Minibinder design against Rheinheimera ZapC

The binder covered a surface of the cell division protein ZapC from Rheinheimera made up of an N-terminal loop and a neighboring helix, where exposed aromatic and aliphatic side chains lay among acidic ones. Everything said here about binding, structures and outcomes alike, was computed rather than measured.

Target sequence: MTDPIEPNFDWHWCWQQDQLHLQTSAGLHCTALSHSAISRSAVAAAADAFTLGQAEIYWQCLFALEPLHWPQQAVFAACVDAVAQLEFGLACAHKSFYLQSQHSSCHPQLFDLVELCGRNRALAIVLAADTSQCRLMLLSELDTLTGRVFHAGHSFSSLHDRLTPYHPPQTPLRKLA

Starting binder, 67 residues: MKVKLILEDDNIYIILSNGHDISFLSLNLKTLDLRDIFYSIAKLGDKEEAFEKFNFVLREIREIRRA

In silico complex, binder last:
Amino acid sequence: MTDPIEPNFDWHWCWQQDQLHLQTSAGLHCTALSHSAISRSAVAAAADAFTLGQAEIYWQCLFALEPLHWPQQAVFAACVDAVAQLEFGLACAHKSFYLQSQHSSCHPQLFDLVELCGRNRALAIVLAADTSQCRLMLLSELDTLTGRVFHAGHSFSSLHDRLTPYHPPQTPLRKLA
Amino acid sequence: MKVKLILEDDNIYIILSNGHDISFLSLNLKTLDLRDIFYSIAKLGDKEEAFEKFNFVLREIREIRRA
């Protein structure tokens, strides 16, 4: 099992070409957040050092993604995107219109994994949930029912009847020989 | 800051020391509430050391969970 990329005190957020980036020792990661996607009060904070509180979010996301057995860089990207969305992202309007309704409602907890169905199935992680809706961040590309495409790292809200619980395999014994 | 972890059944006991104060924390592996760890480490070290010790603790928790 590959060791994860760990947050470091010298990581910092910066803006390039109207997109929020995270500068790390391993490179520059481009998030899905533009200036229009964050509050004006968050703009200054988003051009500053990565905090220990953000490292906590990063590690919680990492624990949630561990059962997927993703490559190190994919986990890093998803965790950074989750931190960015939680720390700086504006609440998004409902995107339930873009998704197939399910026969039942799913009431997940923070950092649970769920599936969404548009024209394809996409994986998402829960960033917030209440009795009426969930805020989700995509972990894979979603081709919506209208043909609009949303990419990994984007977030939006959905009603509970659009979600299916995702349960990774409990044992990772299906390793390649 | 010095950090020591002790595993007993489903609990991890974490001892933090900065030379002046000693903090004892407990974490249940089934509930995995990280908030106390974050706050205690943030109080005891400078920024670079806090990141190093937080990562150390979380790495150890990760290894215990995988066992």

In the starting model, the binder's second helix ran across this surface, with F51, F54 and L58 facing target F9, L52, W59 and F63, and with R59 and R62 forming salt bridges to target E6 and E66. The binder's first helix and the loop before it met the target helix alongside. Each trial mutated the current lead, meaning the best design up to that point, and was compared with it. All mutations were in the binder.

1. R35N+E48W+R65A. In the loop, R35 had grazed target E56, while in the second helix E48 had rested on target F9 and R65 on target F63. The variant ranked far lower than the starting design. N35 hydrogen-bonded to target Q60 and W48 stayed on F9, but A65 no longer reached F63, and binder K47 left F9. Reduced cover of these aromatic rings may have contributed.

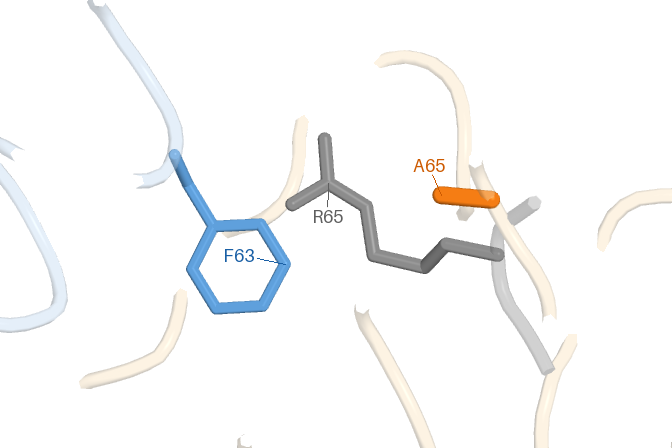
R65A beside target F63, with the old side chain gray, the new one orange and the target blue, as in all close-ups. Throughout, dashed lines are the polar contacts of just the one model drawn; only those that persist from model to model count as bonds in the text.

2. L34R+F51A. Loop residue L34 had lain against target Q60 and F63, and F51 of the second helix among target P7, N8, F9, F50, T51 and L52. The calculation strongly disfavored the pair. It could not place the binder reliably, plausibly because two hydrophobic contacts had been traded for a charge and a methyl group.

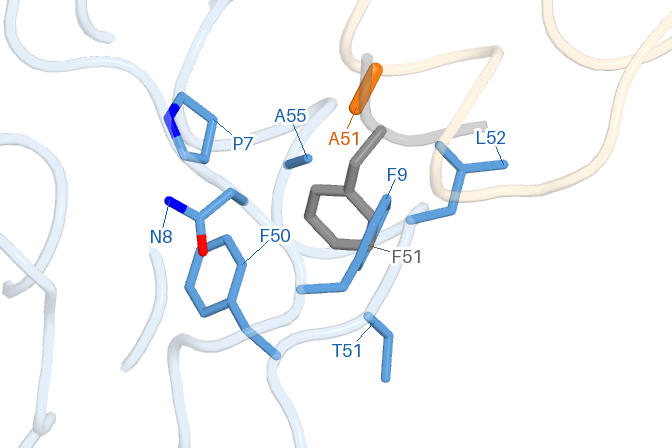
F51A with target P7, N8, F9, F50, T51 and L52.

3. R35H+K47Y+E48W. R35 had been at the fringe of target E56, and K47 and E48, early in the second helix, had both leaned on target F9. This design was inferior by the score. H35 hydrogen-bonded to E56 and Y47 to the backbone of target F50, while W48 kept F9, but binder F54 lost target L52. E48W had now appeared in two losing variants, though never alone.

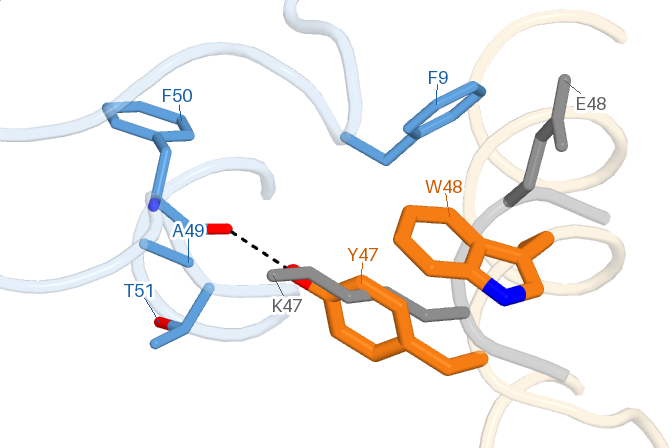
K47Y+E48W with target F9, A49, F50 and T51.

4. A50Q+R62K. In the second helix, A50 had only brushed target L52. R62 had bridged to target E66, hydrogen-bonded to the target T2 backbone and lain against target P4 and F63. The ranking was essentially unchanged, and the starting design remained the current lead. Q50 settled on L52, and K62 kept the packing and salt bridge without the T2 bond, suggesting that another long, positive side chain could serve here.

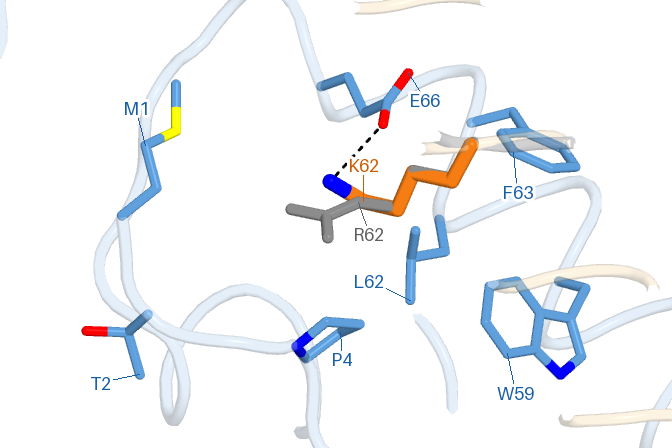
R62K among target T2, P4, L62, F63 and E66.

5. L34P+F54I+R62E. L34 had touched target Q60 and F63, and R62 had paired with target E66. F54, midway along the second helix, had sat among target L52, A55, E56 and W59. The result ranked far lower and had no dependable binding mode. Glutamate would be expected to repel E66, although proline in the loop or loss of the ring at 54 could also have been responsible.

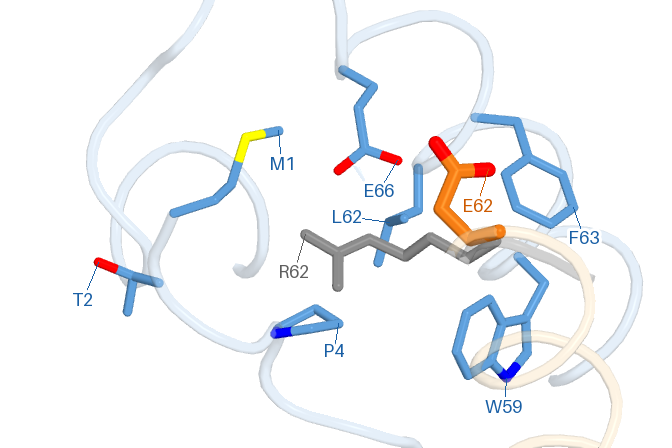
R62E laid onto the earlier design's pose, near target T2, P4, F63 and E66.

6. L34A+R62H. Both original residues had contacted target F63, with R62 also bridging to target E66. By the score, the variant was far inferior, and its position on the target was uncertain. Alanine offers little hydrophobic surface, and histidine is shorter than arginine and mostly neutral, so both packing and charge pairing probably suffered.

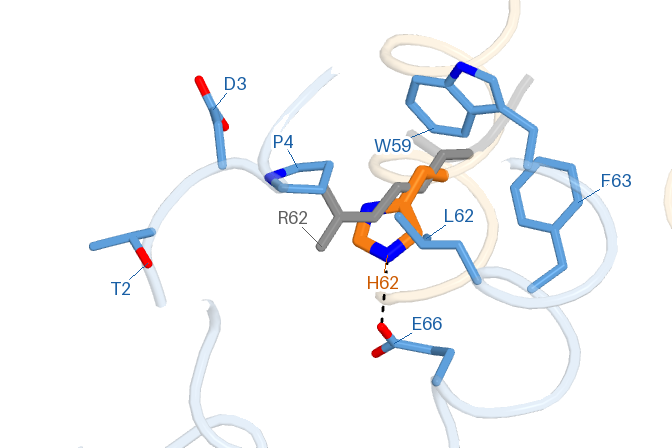
R62H with target D3, P4, W59, F63 and E66.

7. F51N+N55I. F51 had nestled between the target's N-terminal loop and L52. One turn along, N55 had touched target E6 and hydrogen-bonded to target W59 and the P7 backbone. These mutations were heavily disfavored by the calculation. No trustworthy complex emerged to explain why, but a polar residue at the hydrophobic 51 site was one likely cost.

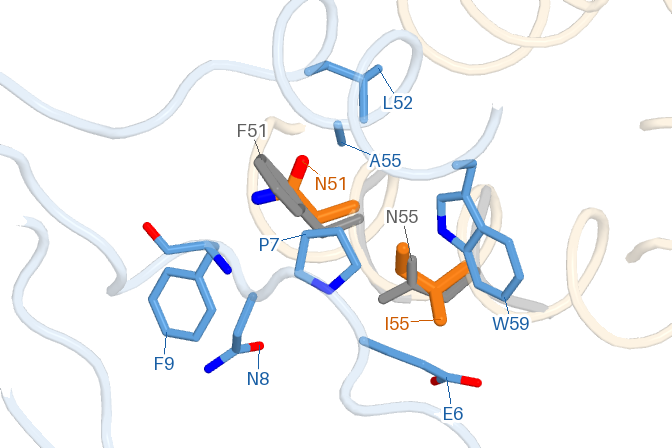
F51N+N55I laid onto the earlier design's pose, with target E6, P7, F9, L52 and W59.

8. F38A+L58M. F38 in the first helix had pressed on target L52, G53 and E56, and L58 in the second on target W59 and F63. The variant ranked far higher and became the current lead. A38 kept L52 and E56, M58 kept both aromatic partners, and E56 gained packing from binder L34 and a hydrogen bond from the backbone of binder R35. Binder E63 also no longer lay close to the like-charged target D3. The smaller residue at 38 may have let the loop settle against the target helix, but neither mutation was tested alone.

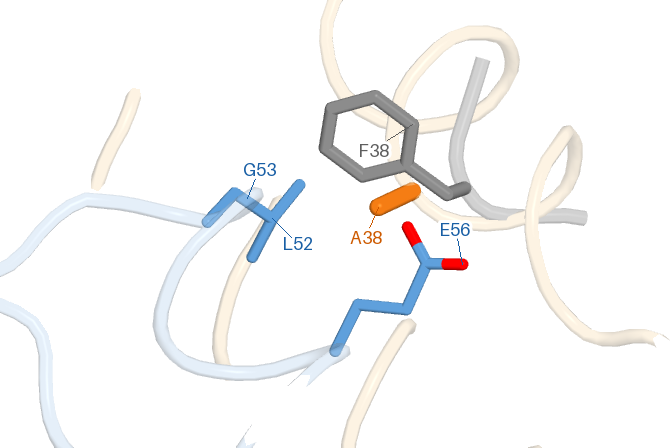
F38A facing target L52, G53 and E56.

9. K47P+E48K+N55M. K47 and E48 had touched target F9, and N55 had hydrogen-bonded to target W59 and the P7 backbone. The calculation favored the combination, and all three mutations were carried forward. P47 and K48 stayed on F9, M55 lay against P7 and W59, and the backbones of binder L34 and I37 bonded to target Q60 and E56, respectively. A flexible nonpolar chain may have suited the proline and tryptophan rings better than an amide, though its share of the gain was not isolated.

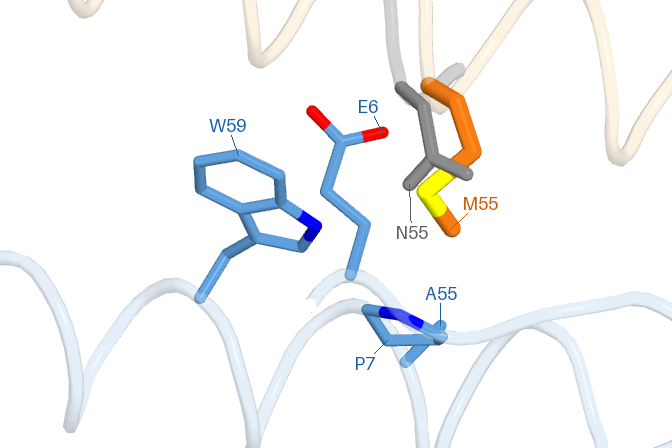
N55M with target E6, P7, A55 and W59.

10. A38W+K48M+R59V. A38 had contacted target L52 and E56, K48 had touched target F9, and R59 of the second helix had formed a salt bridge with target E6. The design ranked far below the current lead. W38 reached target G53, as phenylalanine had, M48 kept F9, and V59 touched target E6 and W59 without pairing charges. Binder L32 and L34 lost their backbone bonds to target Q60, so renewed bulk at 38 may have pushed the loop away.

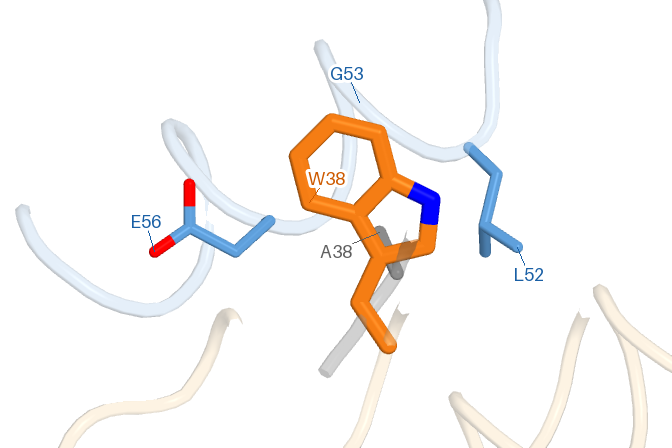
A38W facing target L52, G53 and E56.

11. D36P+P47L+K48S. Loop residue D36 had made only glancing contact with target E56, while P47 and K48 had rested on target F9. This set was strongly disfavored by the calculation, which found no reliable placement. Proline may have distorted the approach to the first helix, but there were no contacts to check this against.

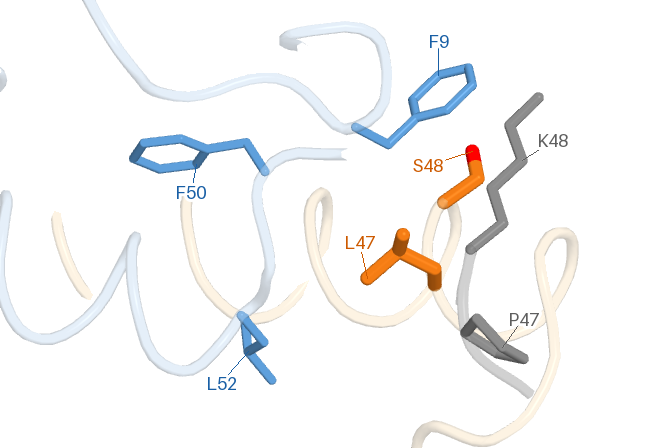
P47L+K48S with target F9, F50 and L52.

12. M1L+A42G. The binder's M1 had made no lasting target contact, and A42 in the first helix had scarcely reached target L52. The pair proved far inferior by the score. Contacts at both positions were unchanged, yet binder L34 and I37 lost their backbone bonds to target Q60 and E56. Glycine may have destabilized the first helix and loosened the adjoining loop.

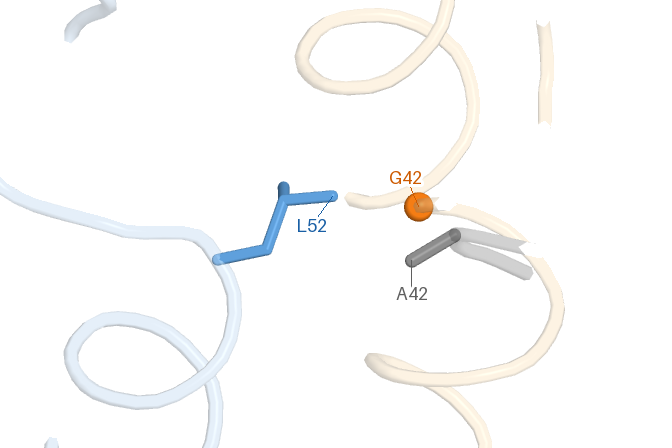
A42G near target L52.

13. F54Q+M55F+R62L. F54 had covered target L52, A55 and E56, M55 had met target P7 and W59, and R62 had bridged to target D3 and E66. The variant ranked much lower, and the binder shifted on the target. Q54 kept only L52, F55 spread onto target E6 and A55, and the new leucine lay on target W59, Q60 and F63. Losing a central aromatic ring together with the salt bridges probably removed what had held the helix in register.

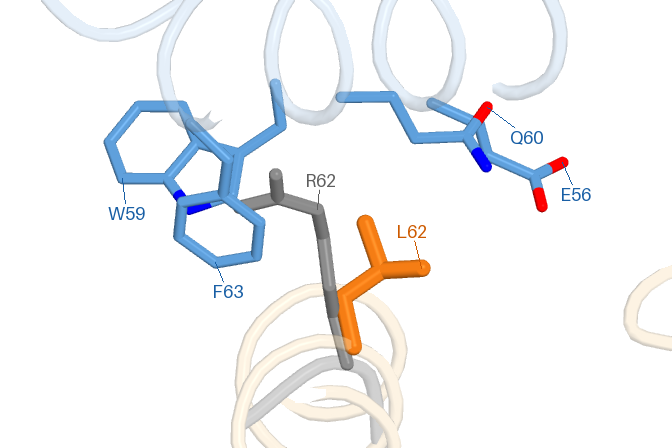
R62L with the old binder laid onto the new pose, beside target E56, W59, Q60 and F63.

14. L32I+A38Y. Loop residue L32 had touched target F63 and bonded through its backbone to target Q60, and A38 had fitted against target L52 and E56. The calculation disfavored this design by a wide margin. I32 made no steady contact, Y38 extended to target G53, and binder L34 and I37 lost their backbone bonds to the target. This again suggested crowding at 38, although the branching of isoleucine could also have disturbed the loop.

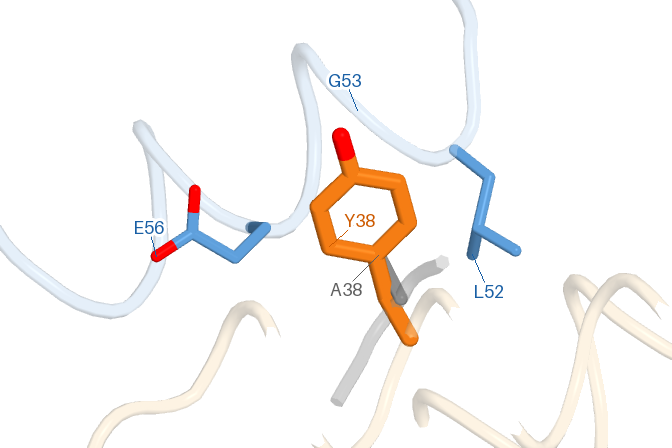
A38Y facing target L52, G53 and E56.

15. F51I+R66F. F51 had contacted target P7, N8, F9, L52 and A55, and R66, at the end of the second helix, had touched target M1. Superior by the score, this variant became the current lead. I51 kept only F9, which binder P47 and K48 no longer touched, while F66 lay on target F63 and E66. Binder F54 regained target W59, and binder K30 reached target L173. Aromatic packing at the helix end may have outweighed the lost contacts, with isoleucine keeping 51 hydrophobic.

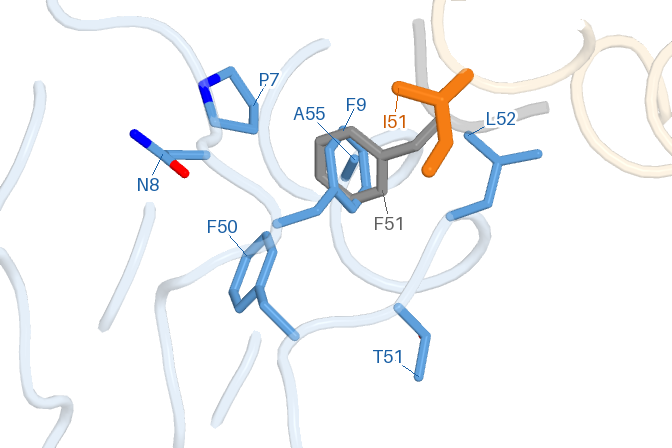
F51I with target P7, N8, F9, L52 and A55.

16. L34Y+M55N. L34 had sat among target E56, W59, Q60 and F63, and M55 among target E6, P7, F9 and W59. The result ranked far lower. N55 recovered its original hydrogen bonds, but Y34 kept only its packing against Q60 and F63, and binder L32 lost both of those partners. Tyrosine was probably a poor fit in the loop, and the restored polar bonds did not appear to compensate.

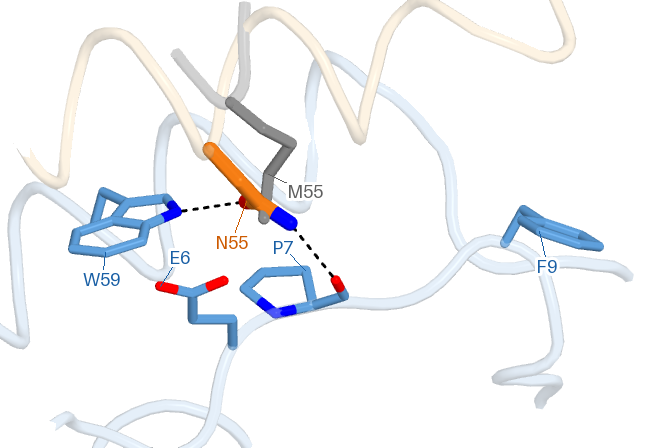
M55N with target E6, P7, F9 and W59.

17. L29V+M58Y+R62Y. Loop residue L29 had touched target L173, M58 had rested on target W59, and R62 had linked the target's T2 backbone and E66. By the score, the combination was much inferior. V29 kept L173, and Y58 and Y62 hydrogen-bonded to target E56 and E66, respectively. However, the salt bridge was gone and binder L34 lost E56 and W59, suggesting that the added rings displaced more useful contacts.

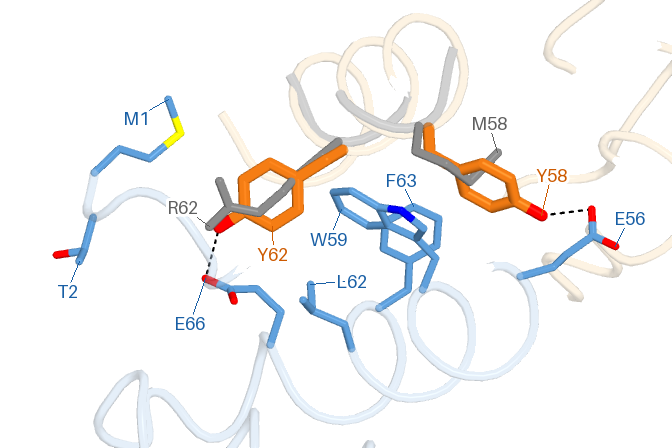
R62Y+M58Y with target E56, W59, L62, F63 and E66.

18. D10S+R62T+I64L. D10 in a loop and I64 in the second helix had just grazed target L173 and L176, respectively, while R62 had engaged target M1, T2, P4, F63 and E66. The calculation strongly disfavored the variant. S10 had no steady contact, L64 remained marginal, and T62 only skimmed target W59 and F63. Loss of arginine's reach and charge was the likeliest cause.

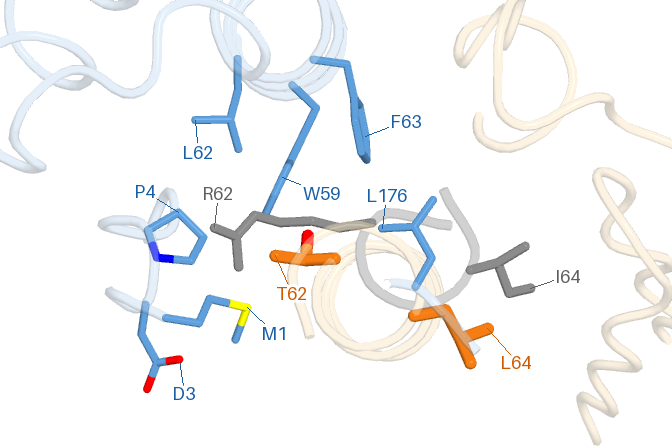
R62T+I64L with target P4, W59, F63 and L176.

The best design overall came from trial 15 and carried F38A+K47P+E48K+F51I+N55M+L58M+R66F. It ranked far higher than the start, and its interface was predicted with confidence.

Final binder: MKVKLILEDDNIYIILSNGHDISFLSLNLKTLDLRDIAYSIAKLGDPKEAIEKFMFVMREIREIRFA

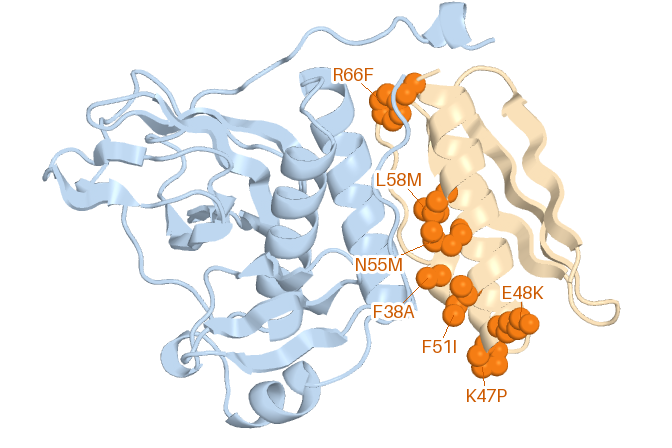
The whole final complex, with the target pale blue, the binder pale orange and the side chains that differ from the start as orange spheres.

Against this target, the predictions favored a hydrophobic helical face over F9, L52, W59 and F63. On the binder, that meant phenylalanine at 54, flexible methionines at 55 and 58 against target W59, a sizeable nonpolar residue at 51 and an aromatic ring at 66. Long positive side chains complemented the acidic border, with binder R59 pairing with target E6, and arginine or lysine at 62 with target E66. The favored designs also kept leucines at 32 and 34 and alanine at 38, with the backbone of that stretch hydrogen-bonded to target Q60 and E56. Binder L29, K30 and R65 added contacts with target L173.

The predictions argued against bulky rings at 38, glycine in the first helix, replacing binder L34, polar residues at 51 or 54, and neutral or acidic residues at 62. Every trial combined mutations, so these preferences were inferred from patterns. Overall, designs that kept the loop seated and the charges paired were favored over those that gained side-chain contacts at their expense.